Substitutions in a nanobody against a Streptomyces anti-sigma factor antagonist

Target, the anti-sigma factor antagonist (possibly one domain of it): MTPIHDADRPARRLRAEQRTAAGIRVVSLHGEIDHNAKDLLRKALGPYDARPAHIVADLGGVTFLDSSGISVFIAAHQQIADAGGWLRIAAPQEAVREVLRLVTVDSVIACYPTLEQALSG

Starting nanobody, numbered sequentially like the target: QVQLVESGGGSVQAGGSLRLSCAASGNIQSFFYLGWFRQGPGKEREGVASIFTAVNAIYYTDSVKGRFTISQDNAKNTIYLQMNSLKPEDTAMYFCAGVPWGRIGTGVTEEDFYWGRGTQVTVSS

All structures and binding changes here come from computational prediction, and none is a laboratory measurement.

What happens when the binder's CDR3 takes the substitution G102Q?

Prediction: predicted affinity is essentially unchanged. Neither glycine nor glutamine makes a lasting contact with the target here, so the added amide has no evident partner. The starting design remains the running best.

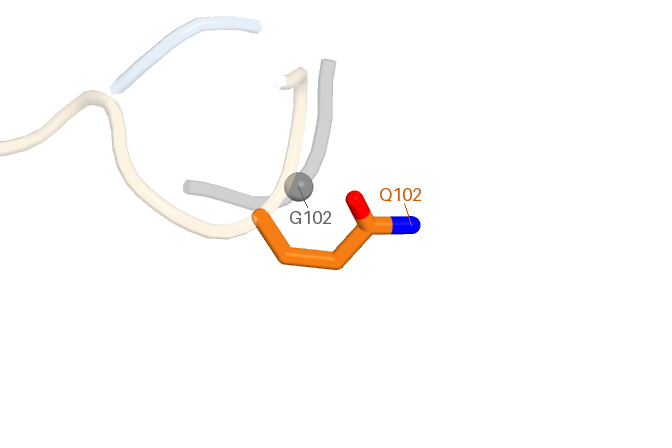
G102Q, with no target residue near enough to draw; close-ups show the old side chain in gray, the new one in orange and target residues in blue. In every panel, a dashed line is a polar contact in that particular model; the text follows the consensus of the predictions, so the two can differ.

How does G105N, also in CDR3, affect the interface?

Prediction: the modelled interaction gets stronger. Glycine only grazes target L65, D66 and V99, whereas asparagine rests against target F64 and D66. The neighbouring binder T106 gains contact with target L65 and V96, though its side chain loses a hydrogen bond to the L65 backbone. A small polar side chain seems to fit this stretch of target loop more closely. G105N joins the running best.

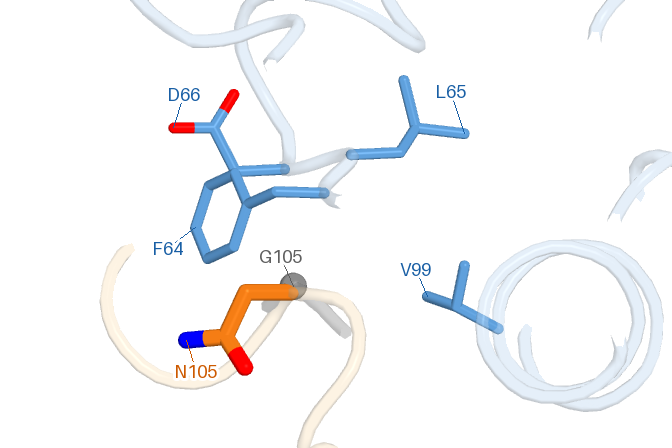
G105N beside target F64, L65, D66 and V99.

Does shortening a CDR3 acid with E110D matter?

Prediction: predicted affinity stays about level. Glutamate lies against target L102, and aspartate, one carbon shorter, hardly reaches it. That contact appears to contribute little, and E110 stays.

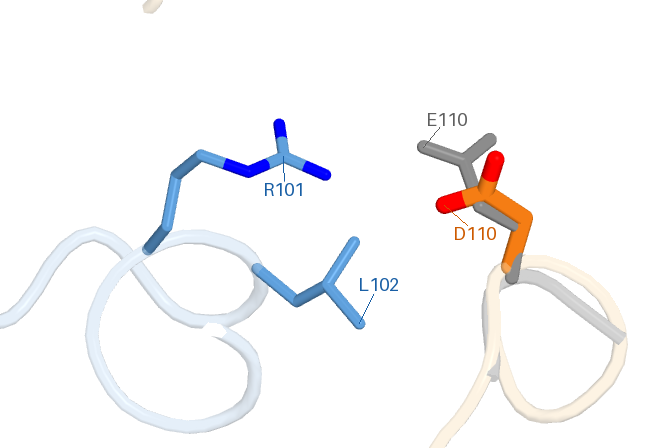
E110D near target R101 and L102.

What does adding a hydroxyl through F52Y do in CDR2?

Prediction: predicted affinity increases. Tyrosine keeps phenylalanine's contacts with target I74 and V105 and adds hydrogen bonds to target T104 and the backbone of V103. The likely advantage is that the ring still covers the nonpolar surface while the hydroxyl finds polar partners at its edge. F52Y is carried forward.

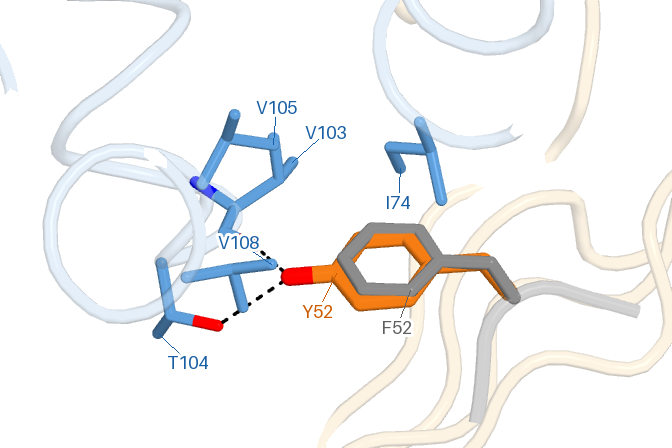
F52Y among target I74, V103, T104, V105 and V108.

How do Y33D in CDR1 and T106V in CDR3 fare together?

Prediction: the pair is predicted to impair binding severely. Binder Y33 lies against target V103, which aspartate scarcely touches, and binder S50 loses its hydrogen bond to target T104. Valine keeps threonine's contacts with target F64, L65, A95 and V96, including the backbone hydrogen bond to L65. Placing a charge where a ring met a hydrophobic side chain is a plausible cause, but the two effects cannot be separated. Neither substitution is kept.

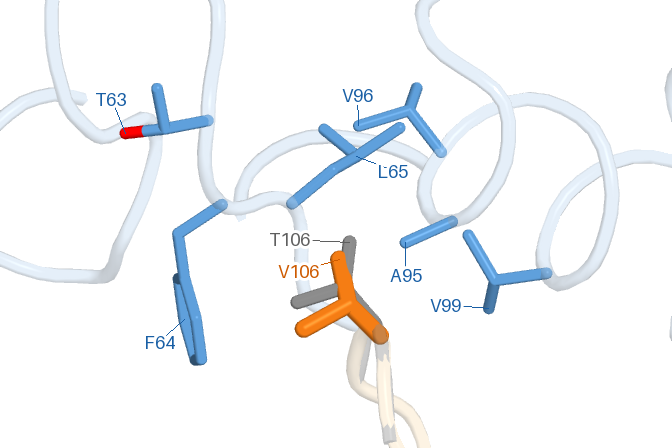
T106V with target F64, L65, A95 and V96.

What follows from A57G in CDR2 combined with I104V in CDR3?

Prediction: predicted affinity is higher. Alanine only brushes target I74, and glycine makes no steady contact. Valine preserves isoleucine's contact and backbone hydrogen bond with target S67, and also meets target V103. The smaller branched side chain may sit more comfortably there, though the glycine could equally be responsible. Both enter the running best.

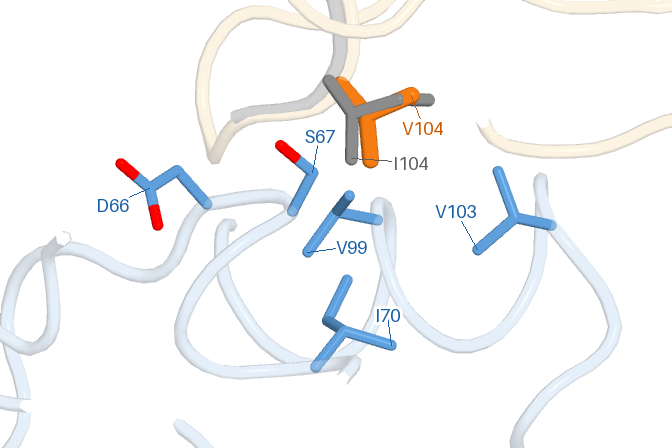
I104V with target S67, I70, V99 and V103.

What if the adjacent CDR3 positions take V104K and N105L?

Prediction: the modelled interaction gets much weaker. Lysine touches target F64 but gives up valine's contacts with target S67 and V103, along with the backbone hydrogen bond to S67. Leucine contacts target D66, I70 and V99, where asparagine met F64 and D66. Binder W101 also loses its hydrogen bond to S67, and binder T106 loses contact with target L65 and V96. The loop appears to be unseated, by either substitution or both, and the running best stands.

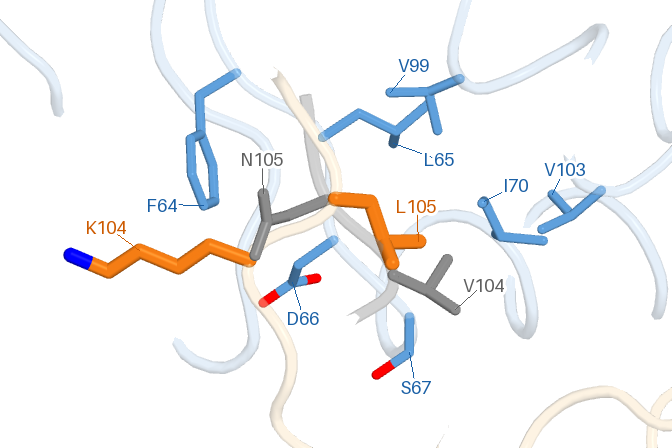
V104K and N105L with target F64, D66, S67, I70, V99 and V103.

What is the effect of Y59K in CDR2?

Prediction: predicted affinity decreases. Tyrosine rests on target V108, and lysine reaches both V108 and S107. Touching more residues need not mean a better fit: a flexible, charged chain is probably a poorer cover for valine than an aromatic ring. Y59 is retained.

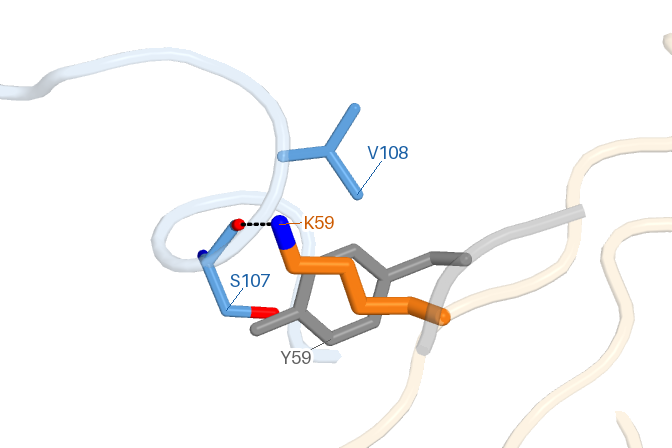
Y59K next to target S107 and V108.

How does the design respond to T106A alone in CDR3?

Prediction: predicted affinity is far lower. Alanine keeps the backbone hydrogen bond to target L65 and still touches target F64 and A95, but it loses threonine's close fit against L65 and V96. This suggests that backbone pairing is not enough, and that the side chain must also fill the space between the target's loop and helix. T106 stays.

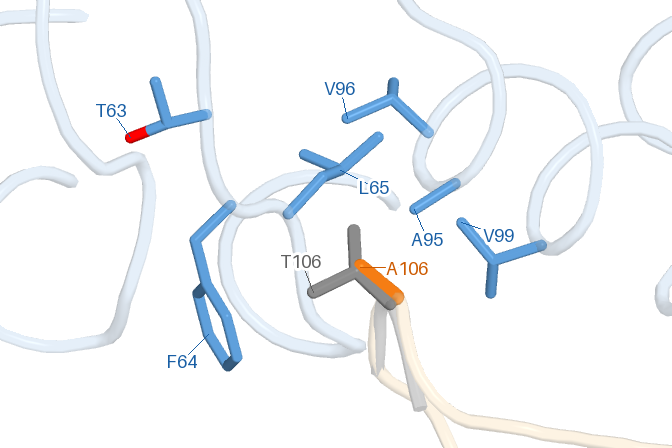
T106A with target F64, L65, A95 and V96.

What does Y52R do in CDR2?

Prediction: it is expected to hurt greatly. Tyrosine lies against target I74, V103 and V105 and hydrogen-bonds to V103 and T104. With arginine, the binder can no longer be placed reliably on the target, so its contacts cannot be read. A positive charge probably suits this largely nonpolar site poorly. The running best keeps Y52.

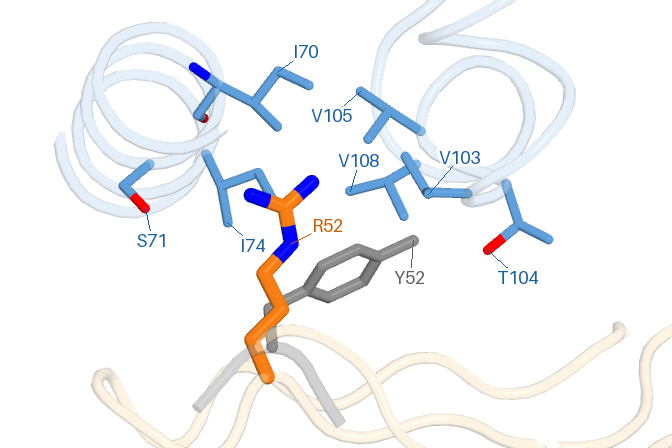
Y52R laid onto the earlier design's pose, with target I74, V103, T104 and V105.

What comes of changing CDR1 with F32L and Y33R?

Prediction: predicted affinity decreases sharply, with the binding geometry left uncertain. In the running best, binder F32 contacts target S67 and I70, and binder Y33 contacts target V103 and T104. The variant offers no trustworthy contacts for comparison. Both variants that put a charge at binder position 33 fare badly, which hints that the ring matters, but each carries a second substitution. Both aromatics are retained.

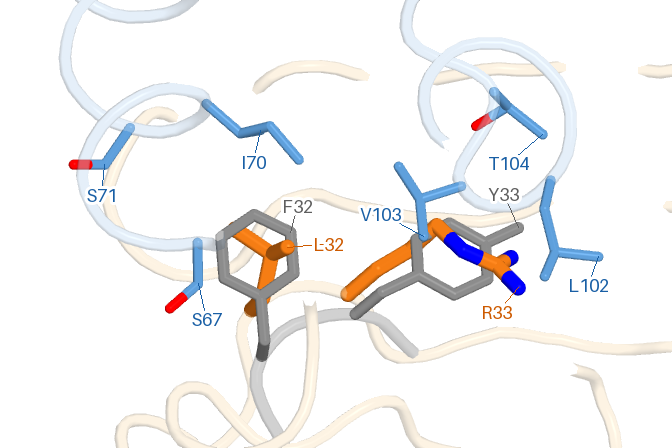
F32L and Y33R with target S67, I70, V103 and T104.

How does Y59R in CDR2 work alongside F113L in CDR3?

Prediction: the combination is predicted to impair binding strongly. Arginine touches target V108, as tyrosine does, and adds contact and a hydrogen bond with the backbone of target S107. Leucine largely loses phenylalanine's contact with target L102. The result echoes Y59K, another positive charge in place of that ring, but the share due to F113L is unknown. Neither is adopted.

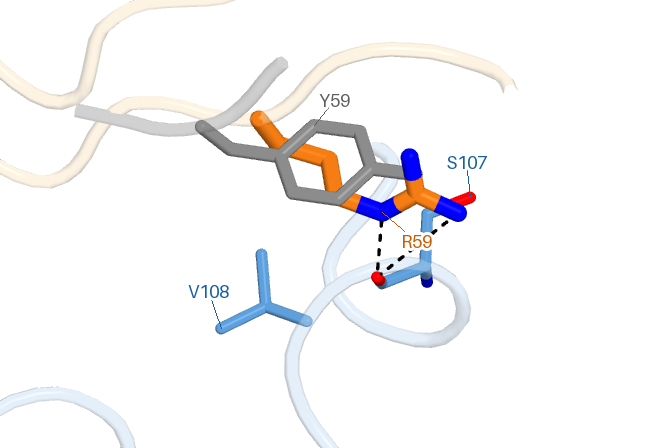
Y59R beside target S107 and V108.

What happens with G57V in CDR2?

Prediction: the modelled interaction gets weaker. Valine reaches target I74, where glycine has no steady contact, so the contacts do not explain the loss. The loop may prefer glycine's backbone freedom to a branched side chain, which would also fit the earlier variant containing A57G. G57 remains.

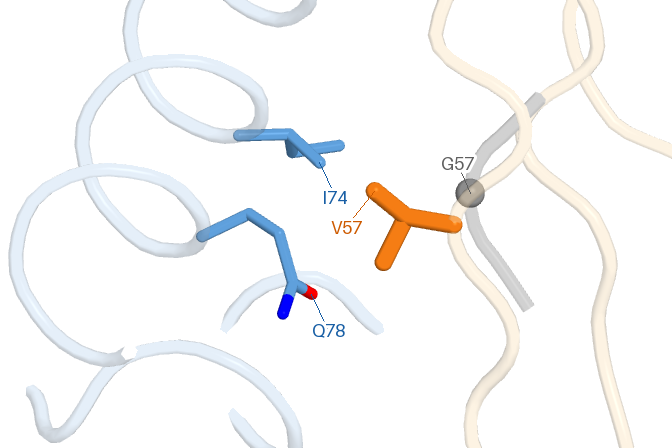
G57V near target I74 and Q78.

What is the result of pairing V104L with T106A in CDR3?

Prediction: predicted affinity is lower. Leucine keeps valine's interactions with target S67 and V103 and extends to target I70 and V99. Alanine holds the backbone hydrogen bond to target L65 and touches A95 and V96, but loses threonine's snug contact with F64 and L65. The drop is smaller than for T106A alone, so leucine may partly compensate by covering more hydrophobic surface. The running best is unchanged.

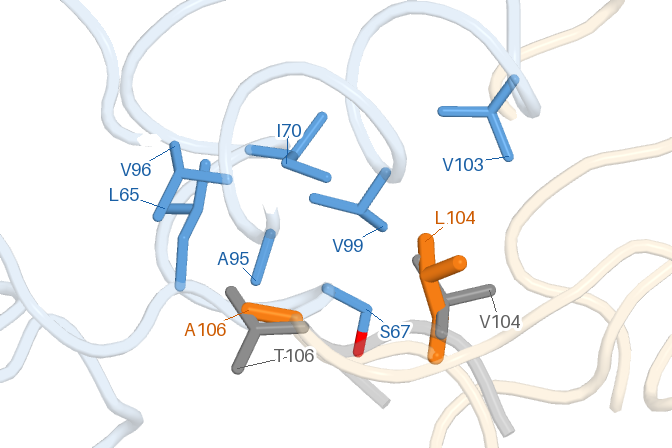
V104L and T106A with target L65, S67, I70, A95, V96, V99 and V103.

What do A54E in CDR2 and W101A in CDR3 do together?

Prediction: the pair is predicted to improve binding. Binder A54 has no lasting target contact, whereas glutamate forms a salt bridge with target K38 and a hydrogen bond to target S71. At binder position 101, alanine loses tryptophan's side-chain contact with target S67 but keeps the backbone hydrogen bond. The new charge pairing is an attractive explanation, although removing the bulky ring could also contribute. Both are carried forward.

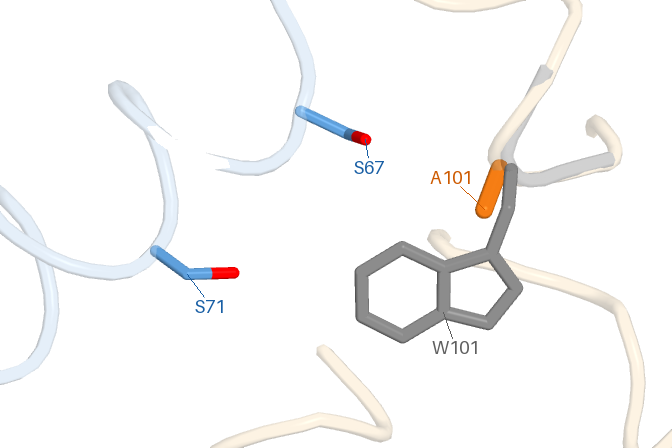
W101A with target S67 and S71.

Does G107R in CDR3 make a difference?

Prediction: the modelled interaction is about as strong as before. Neither residue engages the target steadily, which probably explains why a large charged side chain is tolerated. The running best keeps G107.

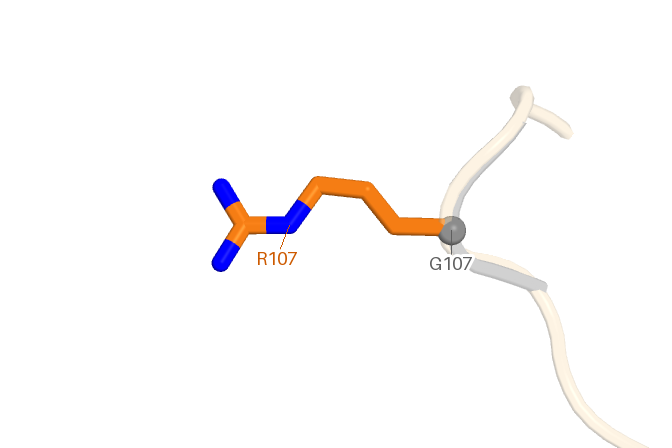
G107R, with no target residue close enough to be shown.

How does T106A fare when joined by F113W in CDR3?

Prediction: predicted affinity is much lower. Alanine now touches only target A95, losing threonine's contacts with F64, L65 and V96 and the backbone hydrogen bond to L65. Tryptophan keeps phenylalanine's contact with target L102 but not with V103. Since T106A alone is very damaging in an earlier variant, it could account for this result, and the effect of tryptophan stays unresolved. Neither is kept.

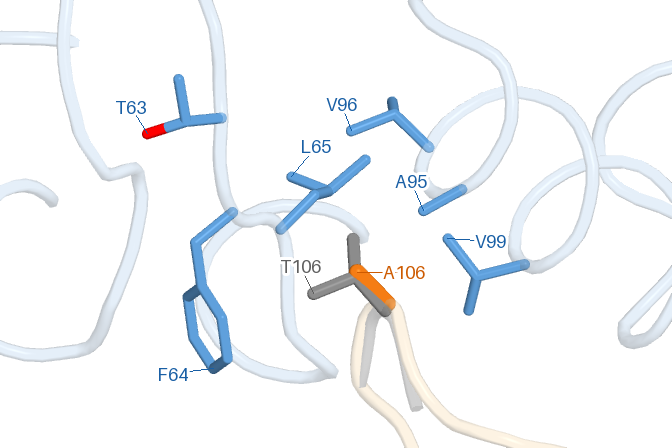
T106A shown against target F64, L65, A95 and V96.

What does F113Q do on its own in CDR3?

Prediction: predicted affinity hardly moves. Glutamine loses phenylalanine's contact with target V103, but still lies against target L102 and hydrogen-bonds to its backbone. Elsewhere, binder Y52 and V99 gain contact with target V103, while binder A101 loses its hydrogen bond to target S67. These exchanges seem to balance, so a ring appears optional here. F113 stays.

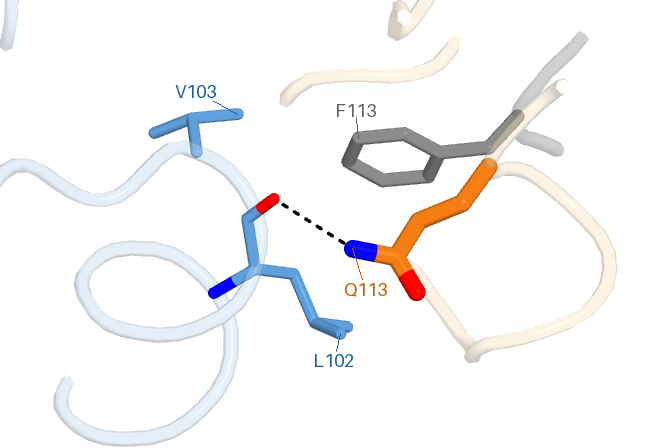
F113Q with target L102 and V103.

The best design overall carries F52Y, A54E, A57G, W101A, I104V and G105N. Its predicted affinity is far higher than that of the starting nanobody, and its interface is modelled with confidence.

Final nanobody: QVQLVESGGGSVQAGGSLRLSCAASGNIQSFFYLGWFRQGPGKEREGVASIYTEVNGIYYTDSVKGRFTISQDNAKNTIYLQMNSLKPEDTAMYFCAGVPAGRVNTGVTEEDFYWGRGTQVTVSS

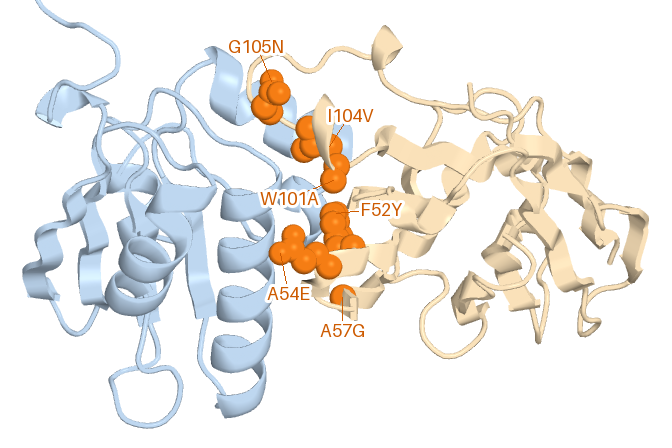
The whole final complex, with the target in pale blue, the binder in pale orange and the side chains that differ from the start as orange spheres.

The predictions favor a CDR3 that pairs its backbone with target L65 and S67 while filling the space around them. Threonine at binder position 106 fits against target F64, L65, A95 and V96, and asparagine at 105 suits target F64 and D66. At binder position 104, they point to a hydrophobic residue such as valine, reaching target V103.

They also favor aromatic cover for the target's nonpolar surface. Binder Y52 meets target I74 and V105 and adds hydrogen bonds to V103 and T104, while binder Y59 covers target V108. Binder F32 and Y33, against target I70 and V103, look worth keeping, though neither is tested alone. Glycine is preferred at binder position 57, and glutamate at 54, facing target K38 and S71, is favored in combination with alanine at 101.

Binder positions 102, 107, 110 and 113 each tolerate at least one substitution. The predictions argue against shrinking binder T106 to alanine, putting valine at 57, or replacing the rings at 52 and 59 with positive charges. Less certainly, they also disfavor charges at binder positions 33 and 104.